The target was a chalcone isomerase domain-containing protein from Agaricomycetes.

Target sequence: MRSDFKLHSVDPATSIAFPTTLRIPSKTPLPTFSLVGVGVRTVSFLGIKVYSVGFYADLANPNLNIPRTASPEEKIEHIVRNTACVLRIIPTRSTSYGHLRDGFMRALQARLLLSKQRGTLSPEDELAVQSPLRKFKSVFPNTPLAKHTPLDVLLTPPVAGAKQPRSLIVRDLGSVQSDWLATEFVLAYFEGAGLSPPLKRSVVEDLENFGW

Starting binder sequence: MTEDDLTEAQIRAGLRALGFKTEGEPDPTAVRFVRAIMREEIRDERIWRSAKSPEEYERLRAA

The predicted pose of the binder on its target:
């Protein structure tokens, strides 16, 4: 049992604070999300900070049966595949939705190539994700996004017996229905070193003692 | 820094960040892809820094 409690966690690279719990207004009731980790995203190796990102999940989901002894990577993948998640993105500088969009699209293209090389995405499925990819790109306007303004990206929970794929909801902008796109967008932050290695380290550290 | 200045160490870091295999000799297709992605990231950052508005960014990005 932890003996301390925080209302916020701070990205040390940027001083940007993230609430340790997050509630998102929605027509369909959403759970309260728990902060799992925070970290900075930089332009490749240049060290130019573009945003802080916080990873949130519904860790109170009774269907999350993760052994405490599972590896951190196994815990992350189980969380992403089995419960609702949020990526909260907070720019460190004034930017635009279009500039962020271009970075997200490059990340998704990398995930697509990796899926093809691993054989985890059939040629039929590769074709099927092209329409969701175009839709995702289209939800981002060519307008400013002020520094320190949050952009929340929600991965909807899987629904047992549901025929519809999971959605990725870009709050106040739009949504895309695709199991592949929705889960791979989030997994891009955690596979390998991840799009934000500090975020991955923070999440791994938080999940060390999580589970049964 | 220009896109043409990417080192082998930087490419390996890009491969790791994106989840590609980095032990031994990396797959040439993955290396070409990662180099292209990193070049575009650097180019887009340079364009964003010089643009006076989101509209100018989009115009310069498309050129």
């Amino acid at each position: 049992m932890r003996s301390d409690f925080k209302l916020h966690s701070v990205d040390p690279a940027t001083s940007i604070a993230f609430p340790t719990t997050l509630r998102i207004p929605s027509k369909t009731p959403l759970p309260t999300f728990s902060l799992v980790g925070v970290g900075v995203r930089t332009v490749s190796f240049l060290g130019i900070k573009v945003y802080s990102v916080g990873f949130y999940a519904d860790l109170a989901n009774p269907n999350l049966n993760i052994p405490r002894t599972a590896s951190p990577e196994e815990k992350i993948e189980h969380i992403v595949r089995n419960t609702a998640c949020v990526l909260r993105i907070i720019p460190t500088r004034s930017t635009s939705y279009g500039h962020l969009r271009d970075g997200f699209m490059r990340a998704l293209q990398a995930r697509l190539l990796l899926s093809k090389q691993r054989g985890t995405l059939s040629p039929e499925d590769e074709l099927a994700v092209q329409s969701p990819l175009r839709k995702f790109k289209s939800v981002f306007p060519n307008t400013p996004l002020a520094k320190h303004t949050p952009l929340d990206v929600l991965l909807t929970p899987p629904v047992a017996g549901a025929k519809q794929p999971r959605s990725l909801i870009v709050r106040d902008l739009g949504s895309v229905q695709s199991d592949w796109l929705a889960t791979e967008f989030v997994l891009a932050y955690f596979e390998g070193a991840g799009l934000s290695p500090p975020l991955k380290r923070s999440v791994v550290e938080d999940l060390e003692n999580f589970g049964w | 820094m220009t896109e043409d200045d990417l080192t082998e160490a930087q490419i390996r870091a890009g491969l790791r960040a994106l989840g590609f295999k980095t032990e031994g000799e990396p797959d040439p297709t993955a290396v070409r892809f990662v180099r292209a992605i990193m070049r575009e990231e650097i180019r887009d950052e340079r364009i964003w820094r010089s643009a006076k508005s989101p509209e100018e960014y989009e115009r310069l990005r498309a050129a």

All structures and outcomes described here were computed predictions, not experimental measurements.

## Trial 1: Y57N

The binder was altered by Y57N in helix 3, where Tyr57 had rested against target His99 and hydrogen-bonded to target Asp102. Its predicted grip was thereby greatly loosened. Asn57 made no lasting target contact, probably because it was too short, and the starting design remained the incumbent.

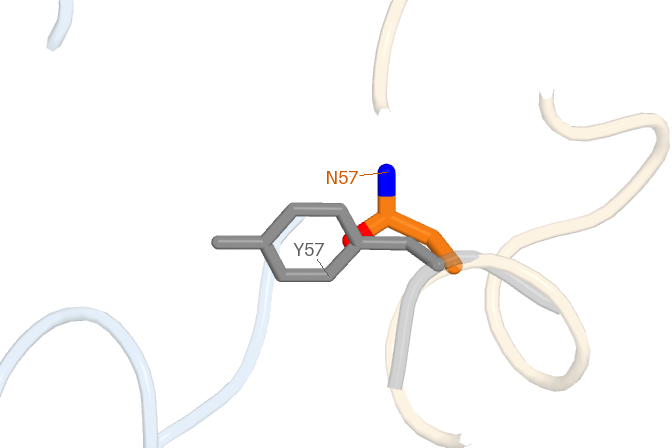
Y57N, with the old binder overlaid on the new pose, has the old side chain in gray and the new in orange, while target residues, blue in close-ups, are too distant to appear. Dashes in these pictures mark polar contacts in a single prediction; the text goes by what most predictions agree on, which may be fewer bonds.

## Trial 2: F20M/F33V

The binder's loop residue Phe20 had touched target Leu113 and Leu114, and its helix 2 residue Phe33 had touched target Gln109, Ala110 and Leu113. The prediction was that F20M/F33V weakened binding greatly. Met20 only grazed the target, and Val33 retained just Leu113. Reduced hydrophobic burial was the likely cause, though neither swap was isolated.

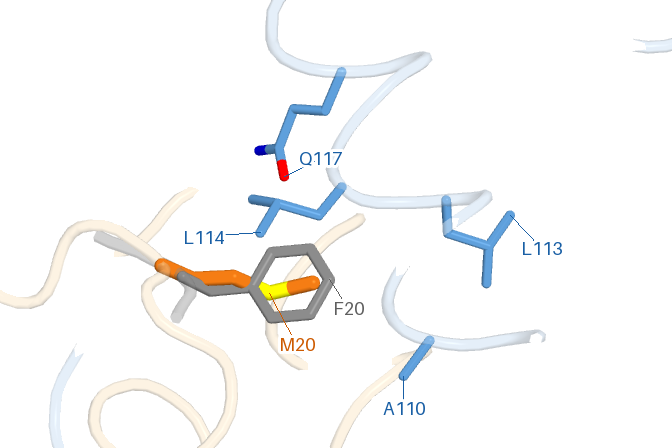
F20M is shown with target Ala110, Leu113, Leu114 and Gln117.

## Trial 3: F20L

Binding was evaluated for F20L, which replaced the binder's ring beside target Leu113 and Leu114 and was predicted to hurt. Leu20 held only Leu114, and binder Asp27 lost its hydrogen bond to target Gln117. Leucine, though hydrophobic, apparently covered this helix less well than phenylalanine.

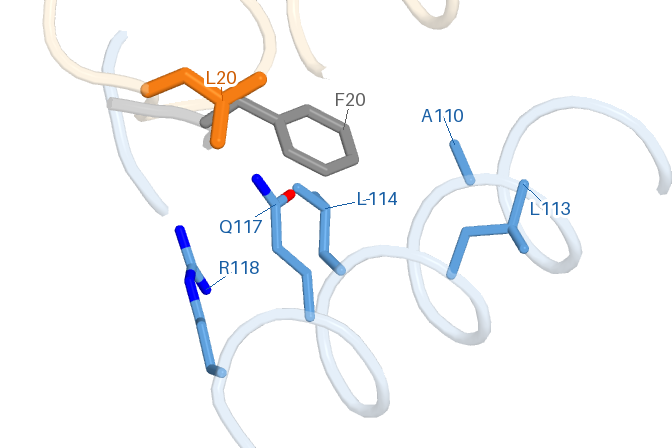
F20L is shown with target Ala110, Leu113, Leu114, Gln117 and Arg118.

## Trial 4: D44E

D44E lengthened binder Asp44 in helix 2, which had formed a salt bridge with target Arg106 while lying near the like-charged target Asp102. The swap left the binder about equal to the incumbent in predicted affinity. Glu44 touched Asp102 and kept both charge pairings, so attraction and repulsion probably balanced much as before. It was not carried forward.

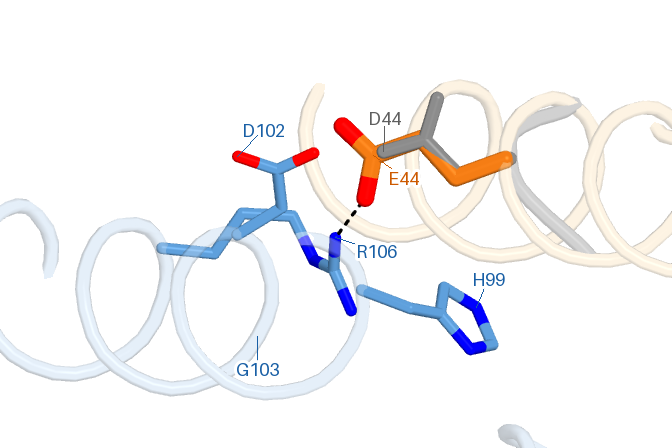
D44E is shown with target His99, Asp102, Gly103 and Arg106.

## Trial 5: M1I/F20R

Binder Met1 had lain against target Phe45 and Leu46, and binder Phe20 against target Leu113 and Leu114. What M1I/F20R produced was far weaker predicted binding. The variant could not be placed reliably, leaving no contacts to interpret. A charge beside the leucines was plausibly costly, but M1I may have contributed.

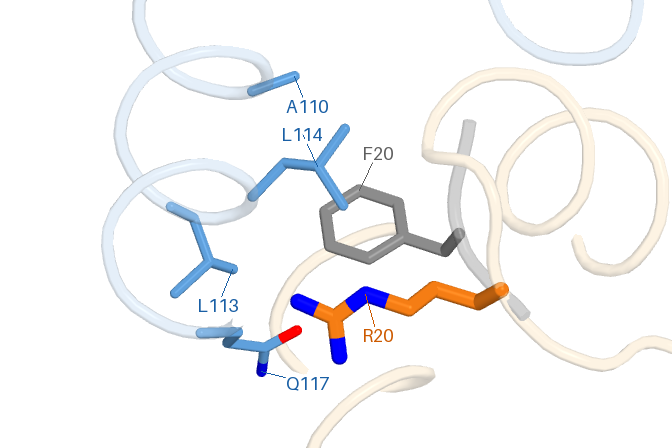
F20R, with the variant overlaid on the earlier pose, is shown with target Ala110, Leu113, Leu114 and Gln117.

## Trial 6: P54N/E55R

In binder helix 3, Pro54 had nestled against target Ser96, Thr143 and Pro144, while Glu55 had skimmed target Asn142. P54N/E55R weakened computed binding. Asn54 hydrogen-bonded to the Asn142 backbone but kept only Pro144 of proline's partners, and Arg55 found no stable partner. A poorer fit against these loops or the charge reversal could have been responsible.

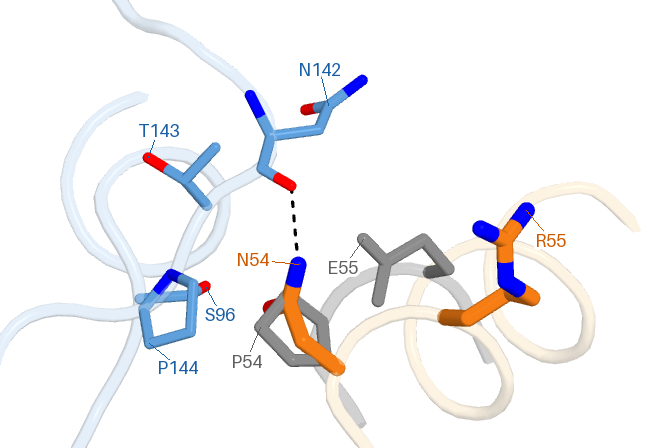
P54N/E55R is shown with target Ser96, Asn142, Thr143 and Pro144.

## Trial 7: E58R

The binder was altered by E58R in helix 3, where Glu58 had formed a salt bridge with target Arg101 and touched target Asn142. Its modelled grip loosened sharply. Arg58 hydrogen-bonded to the Asn142 backbone, but this apparently could not replace the lost pairing of opposite charges.

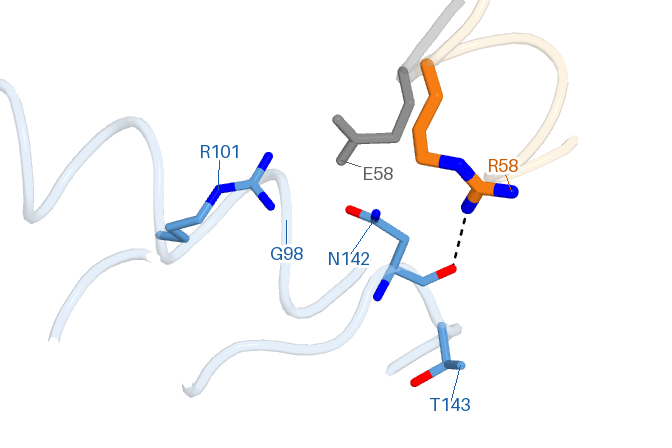
E58R is shown with target Gly98, Arg101, Asn142 and Thr143.

## Trial 8: W48Y/R61N

Binder Trp48 in helix 2 had covered target Thr95, Ser96 and His99, while binder Arg61 in helix 3 had paired with target Asp102, near target Arg106. W48Y/R61N was predicted to weaken binding. Tyr48 lost Ser96 but reached target Arg93 and Ser94, and Asn61 reduced the salt bridge to a hydrogen bond. The smaller ring, the missing charge or both may have mattered.

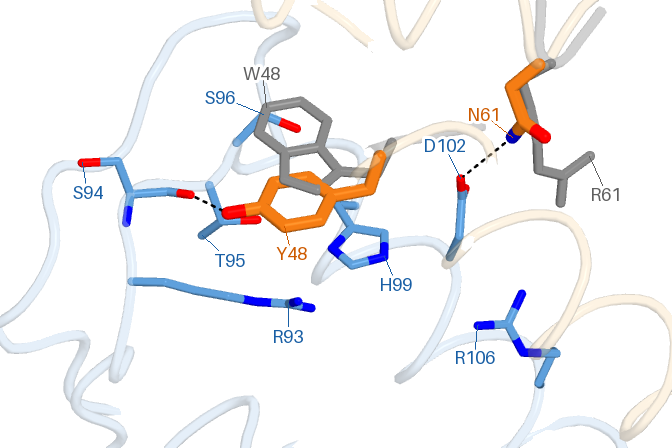
W48Y/R61N is shown with target Arg93, Ser94, Thr95, Ser96, His99, Asp102 and Arg106.

## Trial 9: E41Y

Binder Glu41 in helix 2 had engaged the target through a salt bridge to Arg41, a hydrogen bond to Ser44 and contact with Val43. Binding was computed for E41Y, which hurt it badly. Tyr41 hydrogen-bonded to Arg41 and touched target Val43, Phe45 and Arg106, but the binder shifted, losing its backbone hydrogen bond to target Ala193. The bulky, neutral ring probably fitted poorly in the original arrangement.

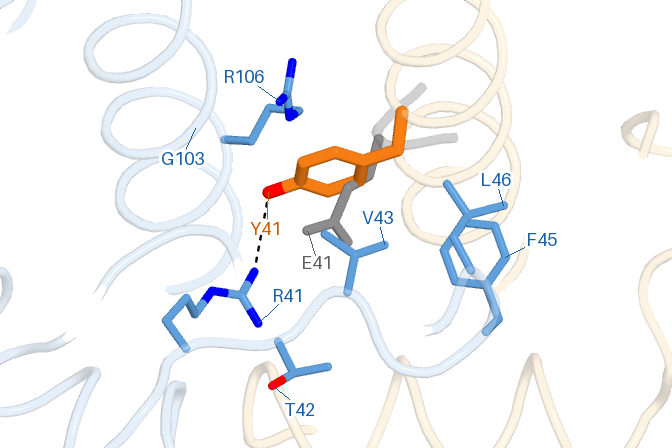
E41Y is shown with target Arg41, Val43, Phe45 and Arg106.

## Trial 10: L18Y

L18Y replaced binder Leu18 in helix 1, which had touched target Ala110. The swap rendered the binder stronger than the incumbent in predicted affinity. Tyr18 kept Ala110 and reached target Ala107 and Leu195, suggesting that its ring filled space beside the small alanines. Although binder Glu41 lost its hydrogen bond to target Ser44, this variant became the incumbent.

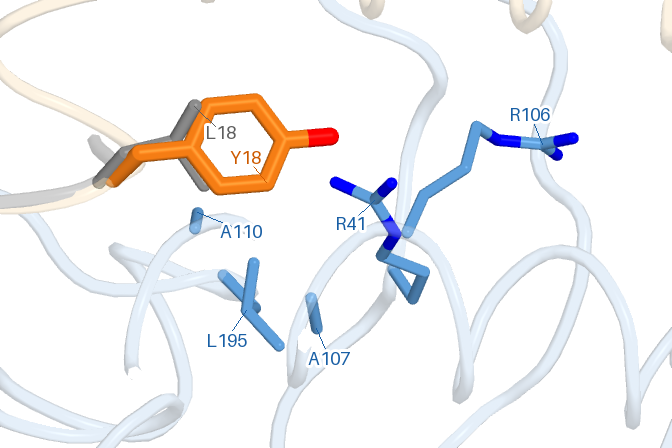
L18Y is shown with target Arg41, Arg106, Ala107, Ala110 and Leu195.

## Trial 11: G19L

The binder's loop residue Gly19 had lightly brushed target Leu114, Arg118, Glu191 and Gly192. What G19L produced was much weaker modelled binding. Leu19 settled on target Leu113 and Leu114, binder Phe20 met target Arg118, Glu191 and Gly192, and binder Tyr18 lost target Ala107. The loop probably needed glycine's small size or backbone freedom to position its neighbours.

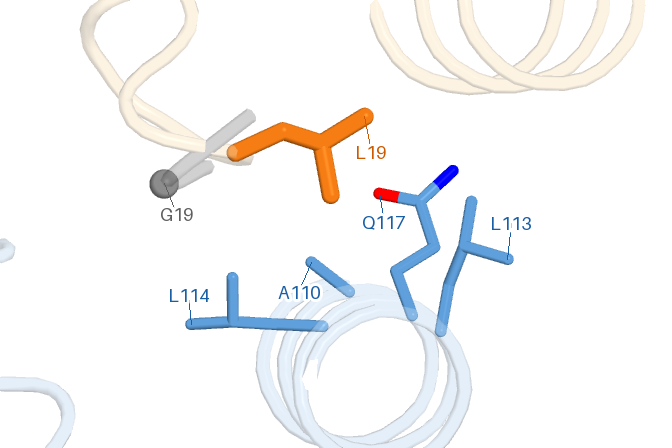
G19L, with the old binder overlaid on the new pose, is shown with target Ala110, Leu113, Leu114 and Gln117.

## Trial 12: A17Y/F33L

Binder Ala17 in helix 1 had made glancing contacts around target Ala193 to Leu195, and binder Phe33 had covered target Gln109, Ala110 and Leu113. A17Y/F33L weakened predicted binding. Tyr17 hydrogen-bonded to the target's Arg41 and Leu195 backbone, while Leu33 lost Gln109. The new bonds evidently brought no net benefit, but the contacts did not reveal which swap was costly.

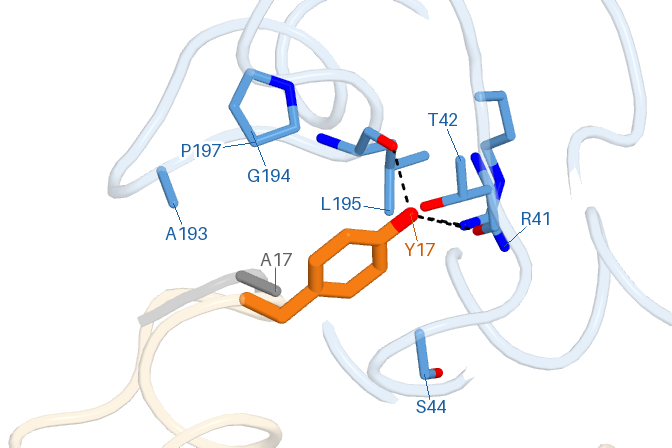
A17Y is shown with target Arg41, Ser44, Ala193, Gly194 and Leu195.

## Trial 13: D44F/R61K

The binder was altered by D44F/R61K, where its Asp44 and Arg61 had formed salt bridges with target Arg106 and Asp102, respectively. Its predicted grip was thereby tightened. Phe44 lay against Asp102, Lys61 preserved the bridge to that residue, and binder Glu40 took over the pairing with Arg106. Replacing an acid near Asp102 with a broad neutral ring may have helped, but neither swap was tested alone. Both joined L18Y in the new incumbent.

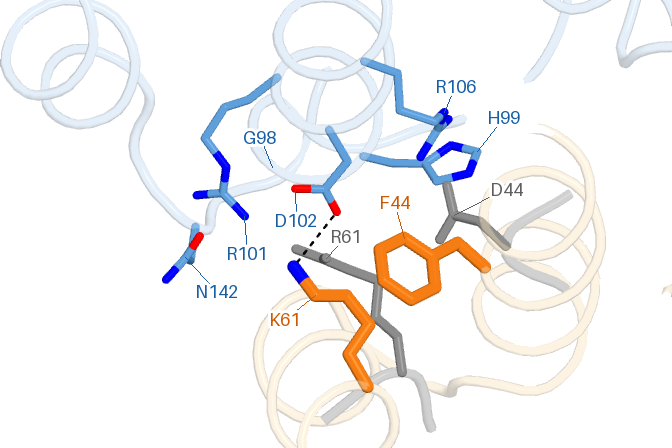
D44F/R61K is shown with target Gly98, His99, Arg101, Asp102, Arg106 and Asn142.

## Trial 14: R49E

R49E reversed the charge of binder Arg49 in helix 2, which had scarcely reached target Ile48. The prediction was that binding stayed about the same. Glu49 was equally marginal, suggesting that this position contributed little, and the incumbent was retained.

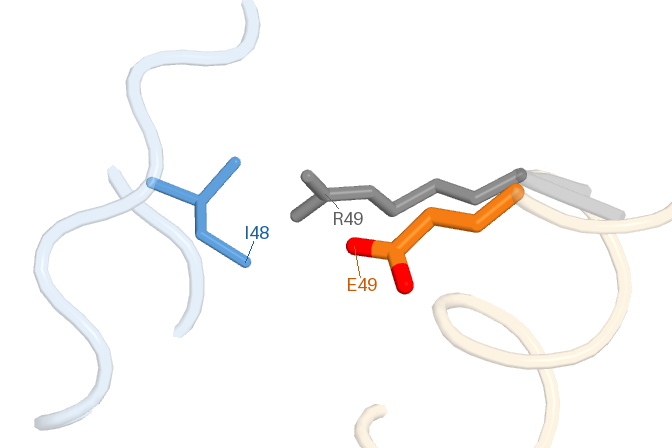
R49E is shown with target Ile48.

## Trial 15: F33L

Binder Phe33 still lay across target Gln109, Ala110 and Leu113. Binding was computed for F33L alone, which neither helped nor hurt appreciably and was not adopted. Leu33 kept only Leu113, which apparently sufficed. This pointed to A17Y as the likelier liability in trial 12, although the incumbent had since changed.

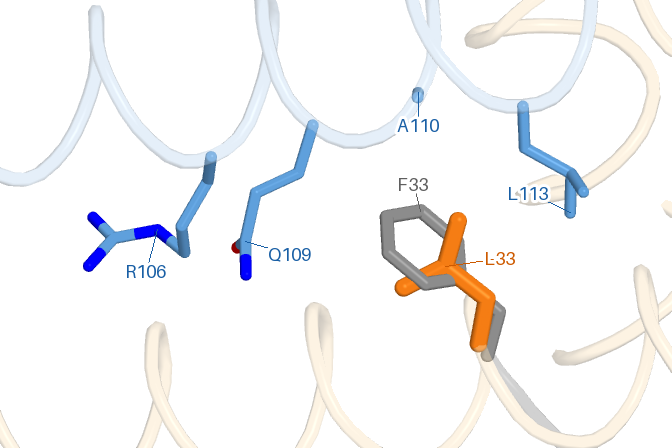
F33L is shown with target Arg106, Gln109, Ala110 and Leu113.

## Trial 16: F20L

F20L was applied to the updated incumbent, whose Phe20 touched target Ala110, Leu113 and Leu114. It rendered the binder weaker in predicted affinity. Leu20 kept both leucines but lost Ala110, and binder Thr29 parted from Leu113. As in trial 3, the smaller side chain seemed to cover the patch less fully.

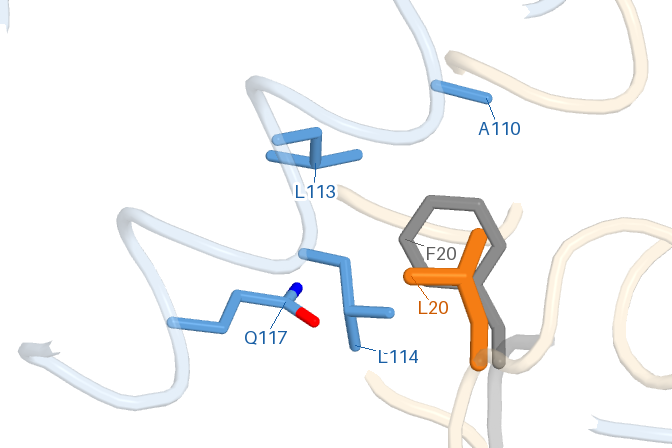
F20L is shown with target Ala110, Leu113, Leu114 and Gln117.

## What the predictions favored

The best design carried L18Y/D44F/R61K and was predicted to bind far better than the start, with a confidently modelled interface.

Final binder sequence: MTEDDLTEAQIRAGLRAYGFKTEGEPDPTAVRFVRAIMREEIRFERIWRSAKSPEEYERLKAA

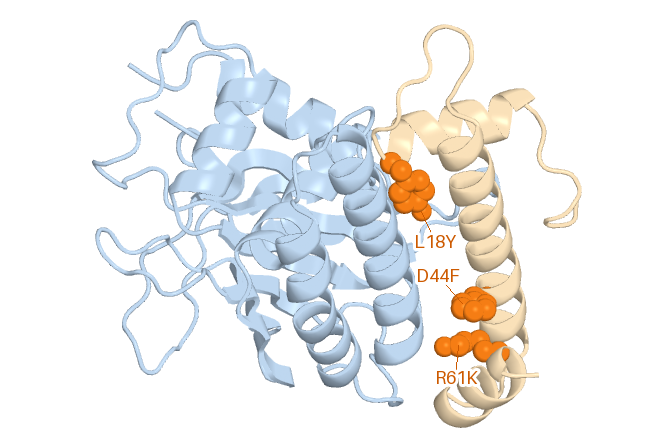
The final complex is shown with the target in pale blue, the binder in pale orange and the changed side chains as orange spheres.

Along the target helix from Ala107 to Leu114, the predictions favored aromatic rings flanking a glycine: binder Tyr18, Gly19 and Phe20. Binder position 33 accepted phenylalanine or leucine, and position 49 either charge.

On the polar surface, they favored binder glutamates at 41 and 58 opposite target Arg41 and Arg101, and binder Tyr57 spanning target His99 and Asp102. Support for binder Phe44 and a positive residue at 61 beside Asp102, and for binder Trp48 and Pro54 against the target's loops, came only from paired swaps.

The predictions argued against shrinking the binder's rings at 20 or 57, replacing its acid at 41 with a ring, reversing its charge at 58, and adding bulk at 19 or, less certainly, at 17.